Scientist: How does a nanobody grip a mostly helical surface where greasy side chains lie among charged ones? It has to bury the former without stranding the latter. The target is a DUF86 domain-containing protein.

Target sequence: MERNDRIYVLHAVDAAEKALEISGRIQRKDLDSDEIYGLALIRLLEIIGEAANLVSADFQEKYPAIPWKHMISMRNRLIHGYFDINYDIVWDTVKNDLPPLIKSLKQALK

Starting nanobody: QVQLVESGGGLVQVGGSLRLSCVVSGSNFALSTVGWYRQAPGKRREMVADIKADGSTNYAGSVKGRFTISRDNAKKTSYLQMNNVKPEDTGVYYCRLFLFGDYWGQGTQVTVSS

The two are predicted to dock like this:
Amino acid sequence: MERNDRIYVLHAVDAAEKALEISGRIQRKDLDSDEIYGLALIRLLEIIGEAANLVSADFQEKYPAIPWKHMISMRNRLIHGYFDINYDIVWDTVKNDLPPLIKSLKQALK
Amino acid sequence: QVQLVESGGGLVQVGGSLRLSCVVSGSNFALSTVGWYRQAPGKRREMVADIKADGSTNYAGSVKGRFTISRDNAKKTSYLQMNNVKPEDTGVYYCRLFLFGDYWGQGTQVTVSS
């Protein structure tokens, strides 16, 4: 159902924008020293992955330039990666992957 | 799933040139950051160059001005042009794709000989 798909895409955009906002207030090294920033970014990435997982296959096929499988796979790693979290991956995802993702997701909403 | 296949490695004389290729499948290549890393025997793997989705590049100081990274999104391929190679460039060169995590190729050997 395309209407439900739009809701999940909006959730992913909202979570991605929040993650970028948080990351803009800190440096990479702050993730090593302040557990709250790390937990916040991890949770927002989990929300993005969960939203992508709930988007229908039909919608995903319509927008193949959006990296649905990668978004979903990151969510699964974050669920399992509770003890040895790689904050380099978290930081690189937020800083490098989220800006173009937001652009692509917003385009899909038009 | 995601596969990275490096090619173009081999033996090259000091001062020579070599072009490495990395073909990526099973990924949304255009949104990824693609990089080249290398590892010499007894040393840690180090970043050589990367290129972001927007085309911006970053180079290790030791290769700046000699190596050029590029990407062809239509072919899902990254290239590393290695010019004026030096003995310290010897090592296994790995392609890395980053898109919500990292993925690595098997590596291709580059050996610089005098």

Colleague: Every pose and outcome here is computed, not measured. Numbering runs sequentially along each chain, with no antibody scheme.

Scientist: Binder Lys52 grazes target Asn96, while Phe100, in CDR3, nestles among target Pro67, His70, Met71, Met74, Thr93, Asp97, Leu98 and Leu101. Does Lys52 to Gly with Phe100 to Tyr leave binding intact?

Colleague: No, predicted binding is badly impaired, with no reliable pose. Burying a hydroxyl in that largely greasy pocket may be costly.

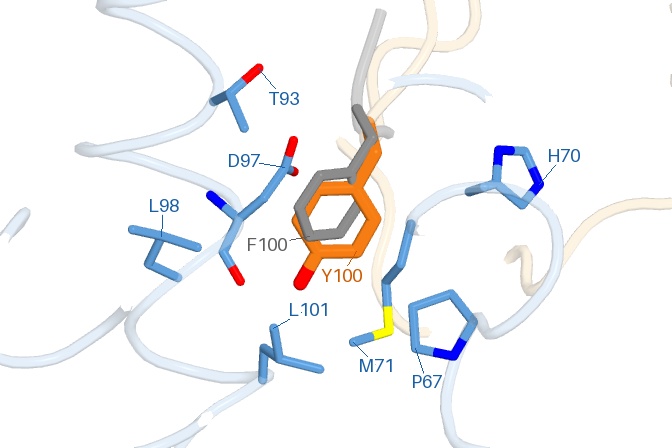
Phe100 to Tyr, overlaid on the earlier pose near target Met71 and Leu101, with the old side chain gray, the new orange and target residues blue. These views use one predicted model apiece and draw its polar contacts as dashes; the description keeps to bonds found in a majority of the models.

Scientist: Judge Ser27 to Lys in CDR1 with Asp102 to Lys in CDR3. The originals brush target His70 and Ile89, respectively. Does binding drop?

Colleague: Yes, steeply, in the prediction. No convincing pose forms; added positive charge may suit a site containing Arg77 poorly.

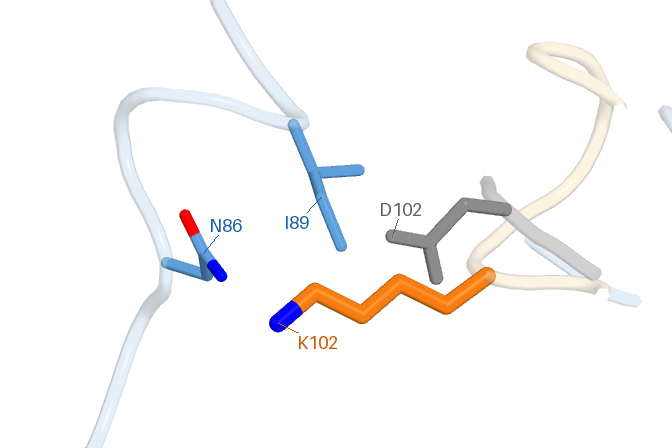
Asp102 to Lys, overlaid near target Asn86 and Ile89.

Scientist: Is Leu97 to Asn with Asp102 to Leu a gain-of-binding variant? Binder Leu97 has no lasting target contact; Asp102 skims target Ile89.

Colleague: No, it is predicted to lose heavily and finds no dependable pose. The contacts don't explain why.

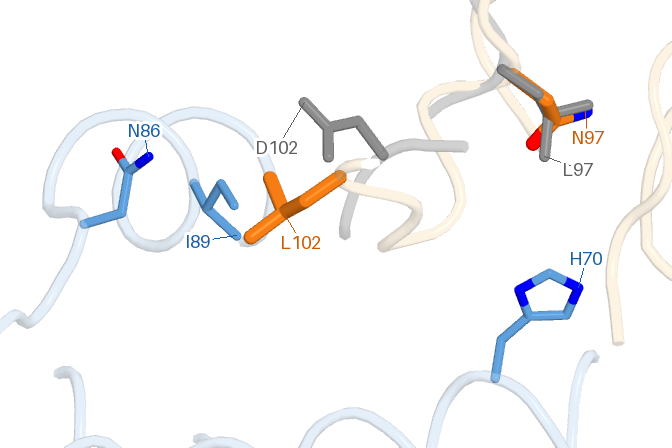
Leu97 to Asn and Asp102 to Leu, overlaid near target His70, Asn86 and Ile89.

Scientist: I might order Phe100 to Ile with Tyr103 to His. Phe100 fills the pocket, and Tyr103 leans on and hydrogen-bonds to target His70. Better or worse?

Colleague: Much worse, by prediction, with the pose uncertain. Branched isoleucine may fit poorly, or histidine may fall short.

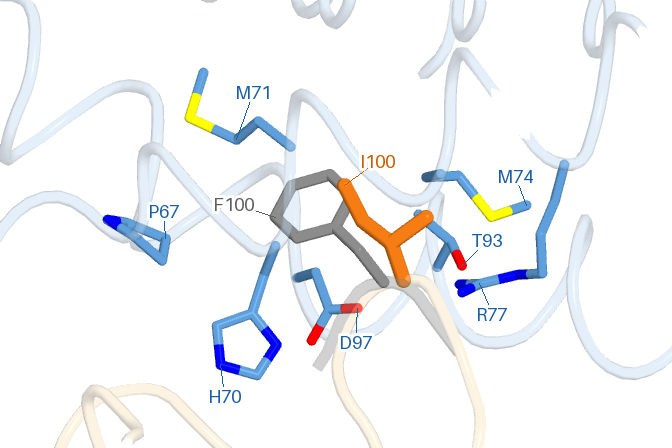
Phe100 to Ile, overlaid near target His70, Met71 and Met74.

Scientist: How does Thr33 to Ser with Gly101 to Lys rank? Thr33, in CDR1, grazes target Asn96; Gly101 brushes target Arg77, Ile89 and Thr93.

Colleague: Far below the start, as modelled, without a settled pose. Lysine may crowd the loop and repel Arg77.

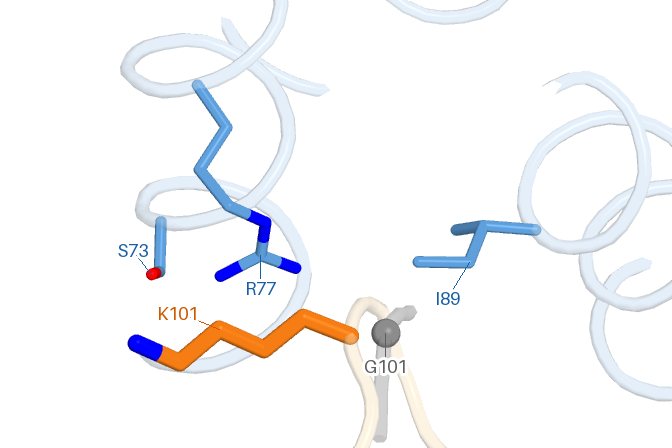
Gly101 to Lys, overlaid near target Ser73, Arg77 and Ile89.

Scientist: Quick check on Ala30 to Ser with Asp102 to Ala: gain, loss or wash? Ala30 makes no regular contact, and Asp102 skims target Ile89.

Colleague: A predicted gain, so both edits carry forward. Neither new residue holds a steady contact, leaving the cause unclear. Removing a charge beside greasy Ile89 might help, but lysine and leucine removed the acid too, so small size may matter.

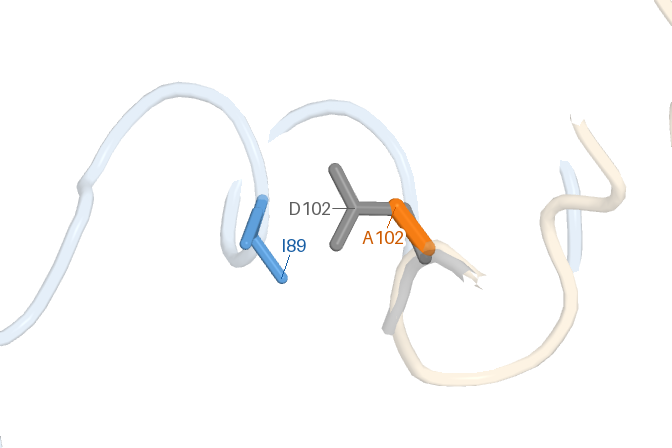
Asp102 to Ala beside target Ile89.

Scientist: Binder Ser27 now hydrogen-bonds to target His70, and Lys52, in CDR2, to target Asn96. Does Ser27 to Glu with Lys52 to Gly preserve binding?

Colleague: No, expected binding falls sharply and the pose becomes unreliable. Glycine cannot replace lysine's side-chain bond, and glutamate may disturb the other.

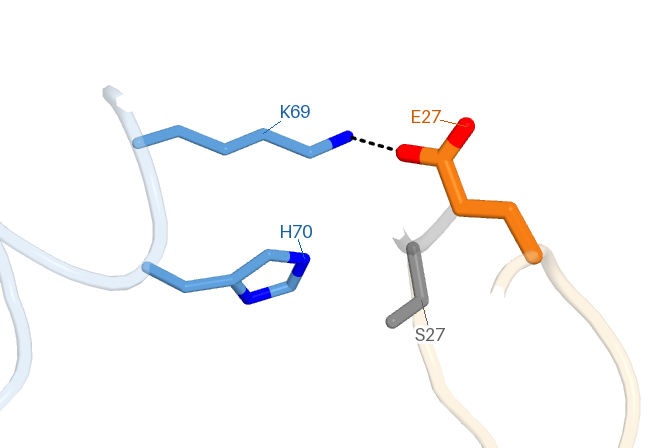
Ser27 to Glu near target Lys69 and His70.

Scientist: Judge Phe98 to Tyr with Phe100 to Tyr. Binder Phe98 lies against target Ile89, Asp92, Thr93 and Asp97; Phe100 occupies the pocket. Does binding drop?

Colleague: Yes, the modelled drop is large, with no trustworthy pose. Tyr100 is again a suspect, though never tested alone.

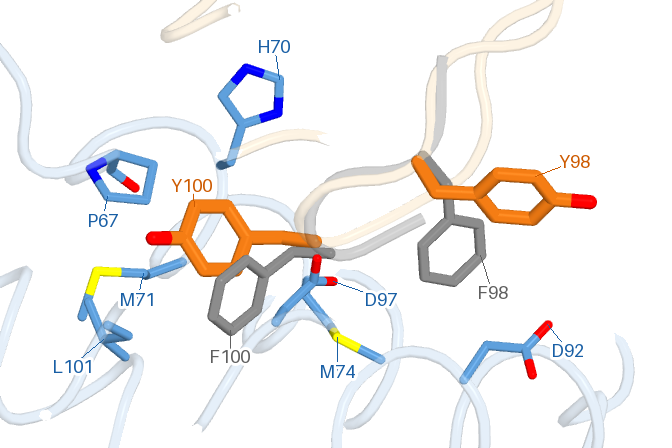
Phe98 to Tyr and Phe100 to Tyr, overlaid near target Met71, Met74 and Asp92.

Scientist: Does Asn28 to Asp with Phe98 to Leu count as a gain? Asn28 bonds to the backbone of target Pro64 and Ala65 and touches Pro67; Phe98 covers that same patch around Thr93.

Colleague: Yes, it gains predicted binding, and both edits stay. Asp28 only brushes target Pro67 and His70, while Leu98 rests on Asp92 and Asn96. Binder Arg96 gains a salt bridge to target Asp92, and the Gly101 and Ala102 backbones bond to target Thr93 and Arg77. Tyr103 loses a bond to Arg77, and Phe100 leaves Thr93. Perhaps the smaller leucine lets CDR3 resettle.

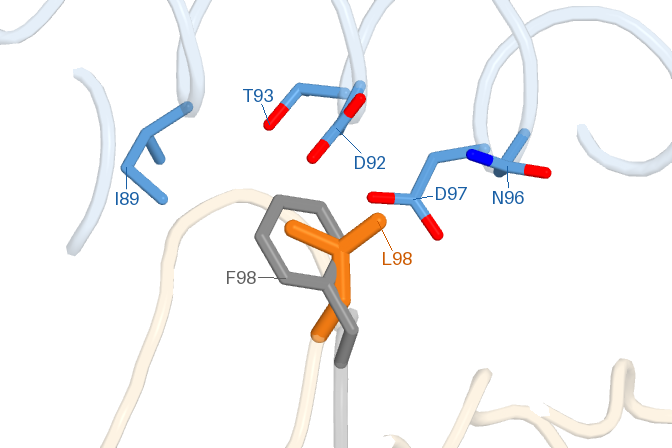
Phe98 to Leu near target Asp92, Thr93 and Asn96.

Scientist: Would Phe100 to Leu with Tyr103 to Met be a better or worse order? These replace the pocket ring and the ring against target His70.

Colleague: Far worse, the prediction says. Leu100 stays in the pocket but misses target Pro67, Leu98 and Leu101. Met103 lies against target Arg77 instead, and Ala102 loses its bond there. Leucine may reach too shallowly.

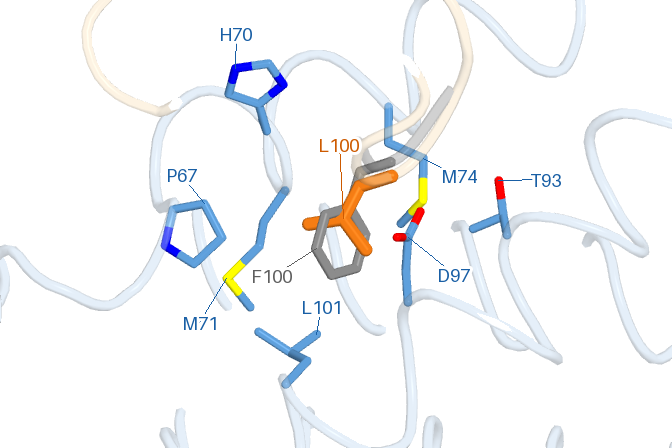
Phe100 to Leu near target Met71, Met74 and Leu101.

Scientist: Where does Ser27 to Asp with Leu98 to Pro rank? Ser27 bonds to target His70; Leu98 touches target Asp92 and Asn96.

Colleague: Far below the best design so far, with no credible pose predicted. Proline lacks a backbone NH and may distort CDR3.

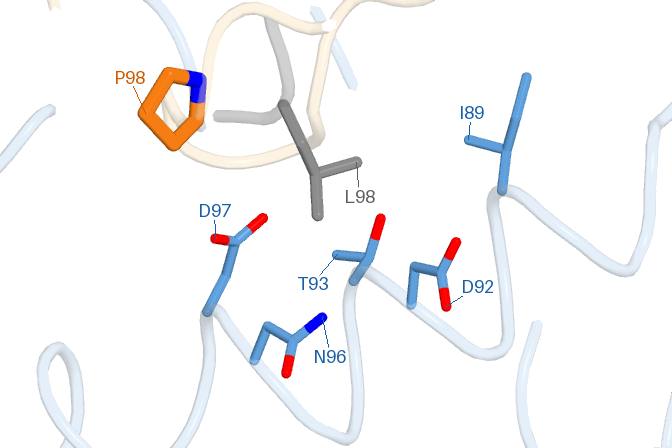
Leu98 to Pro near target Asp92 and Asn96.

Scientist: Phe100 to Asn with Tyr103 to His, again replacing the pocket ring and the ring on target His70: gain, loss or wash?

Colleague: A large predicted loss, and no firm pose. A short polar amide probably suits the target's methionines poorly.

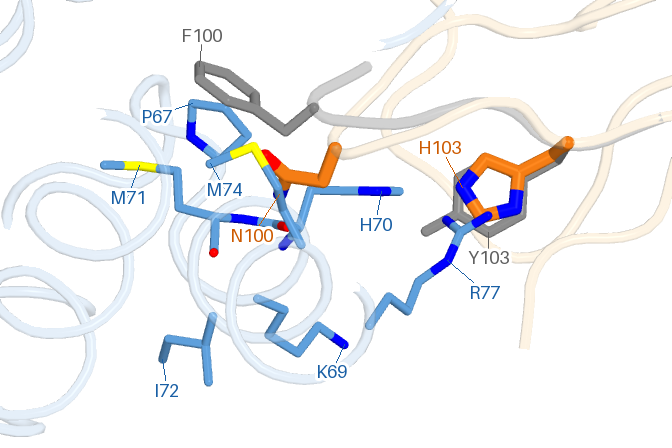
Phe100 to Asn and Tyr103 to His, overlaid near target His70, Met71 and Met74.

Scientist: Does binding survive Leu98 to Lys with Leu99 to Asn? Leu98 meets target Asp92 and Asn96; Leu99 sits against target Pro67 and His70.

Colleague: No, it is severely weakened in the model, with no clear pose. Lysine could pair with Asp92, but losing the greasy leucines may cost more.

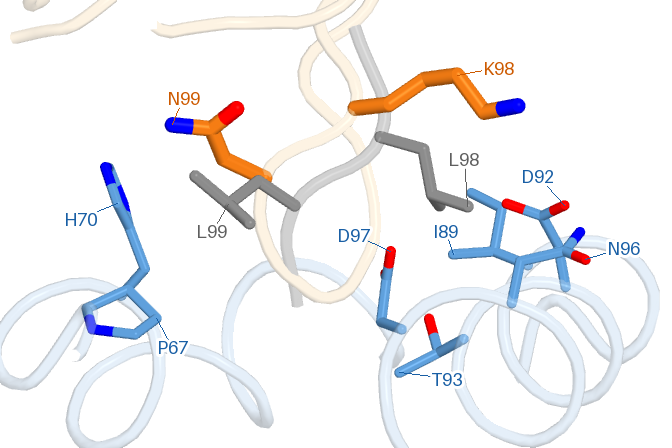
Leu98 to Lys and Leu99 to Asn near target Pro67, His70 and Asp92.

Scientist: Judge Lys52 to Ser with Arg96 to Asn. Binder Lys52 bonds to target Asn96; binder Arg96 touches target Ile89 and pairs with Asp92. Does binding drop?

Colleague: Yes, predicted binding plunges, leaving the pose undetermined. Both replacements are probably too short, and asparagine cannot form a salt bridge.

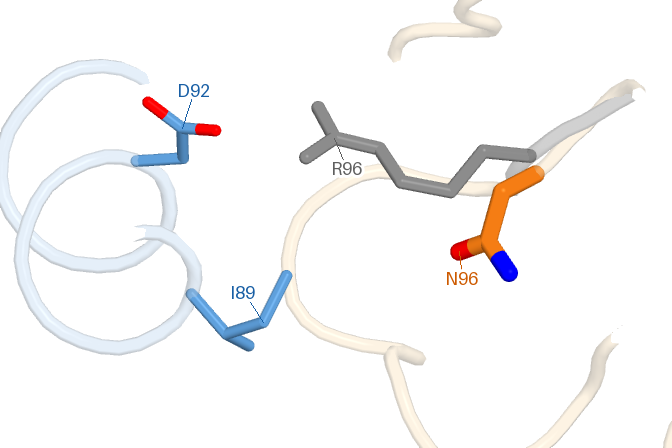
Arg96 to Asn, overlaid near target Ile89 and Asp92.

Scientist: Is Gly101 to Thr with Ala102 to Ile a gain? Their backbones bond to target Thr93 and Arg77, respectively, and Ala102 touches Ile89.

Colleague: No, it loses predicted binding. Thr101 meets Arg77 and Ile102 keeps Ile89, but both backbone bonds vanish. Phe100 gains contact with Thr93 and Arg77, while Ser27 and Tyr103 release target His70. The added bulk seems to shift the loop.

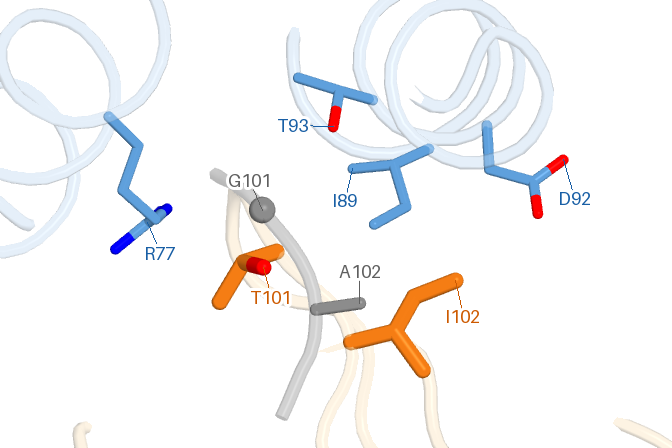
Gly101 to Thr and Ala102 to Ile near target Arg77, Ile89 and Thr93.

Scientist: Should I order Asp28 to Glu with Phe100 to Trp? Asp28 grazes target Pro67 and His70; Phe100 lines the pocket. Better or worse?

Colleague: Much worse, as computed. Glu28 holds no steady contact. Trp100 reaches further, to target Leu45 and Ile48, but binder Ser27, Gly101 and Ala102 lose their hydrogen bonds. The larger ring may displace its neighbours.

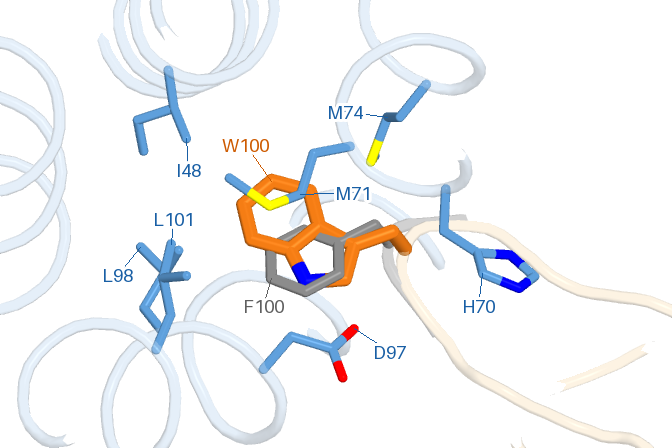
Phe100 to Trp near target Ile48, Met74 and Leu101.

Scientist: How does Ser27 to Gln with Phe100 to Met rank? Ser27 bonds to target His70, and Phe100 reaches in to target Leu101.

Colleague: Above the best design so far in predicted binding, so both edits stay. Gln27 makes a backbone bond with His70, which Asp28 now also bonds to. Met100 gives up target Pro67 and Leu98 but keeps Leu101. Its backbone and Leu99's gain bonds to target Arg77, while Ala102 loses a bond there. Flexible methionine may offer depth without crowding, though Gln27 could contribute.

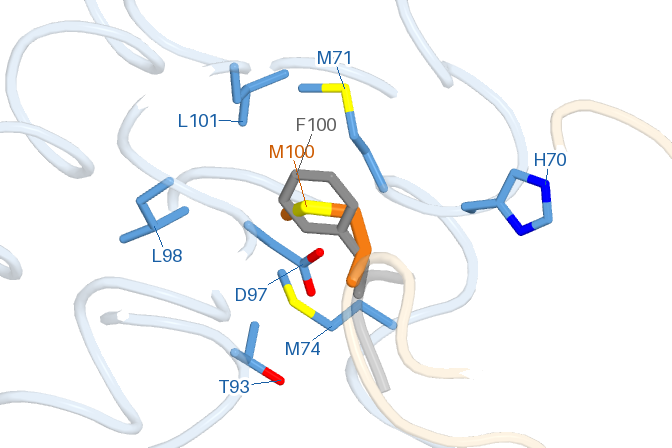
Phe100 to Met near target Met71, Met74 and Leu101.

Scientist: Which design is best overall?

Colleague: That one, combining Gln27, Asp28, Ser30, Leu98, Met100 and Ala102. It is predicted to bind far better than the start, with a confident interface.

Final sequence: QVQLVESGGGLVQVGGSLRLSCVVSGQDFSLSTVGWYRQAPGKRREMVADIKADGSTNYAGSVKGRFTISRDNAKKTSYLQMNNVKPEDTGVYYCRLLLMGAYWGQGTQVTVSS

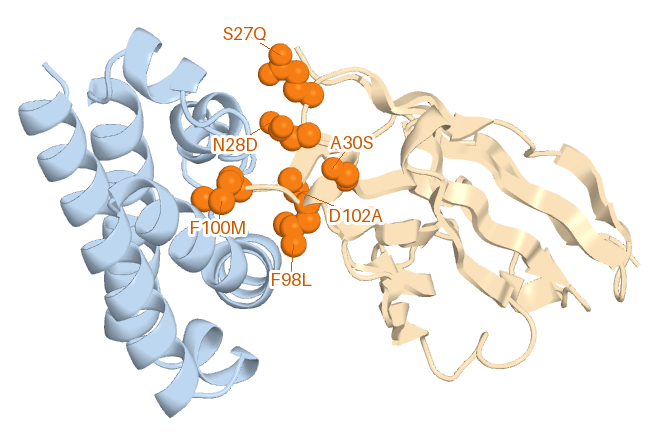
The final complex, with the target pale blue, the binder pale orange and changed side chains as orange spheres.

Scientist: So what does this target want?

Colleague: Edits came in pairs, so individual credit is tentative. The predictions favor methionine or phenylalanine at binder position 100, reaching among target Met71, Met74 and Leu101. They favor leucines at 98 and 99, and small residues at 101 and 102, letting the loop backbone bond to target Arg77, Thr93 and Asp97.

Around that core, they favor binder Gln27, Asp28 and Tyr103 at target His70, binder Arg96 against target Asp92, and binder Lys52 against target Asn96. They disfavor charge at 27, shortening 52 or 96, proline or lysine at 98, bulk at 101 and 102, and polar, branched or oversized side chains at 100.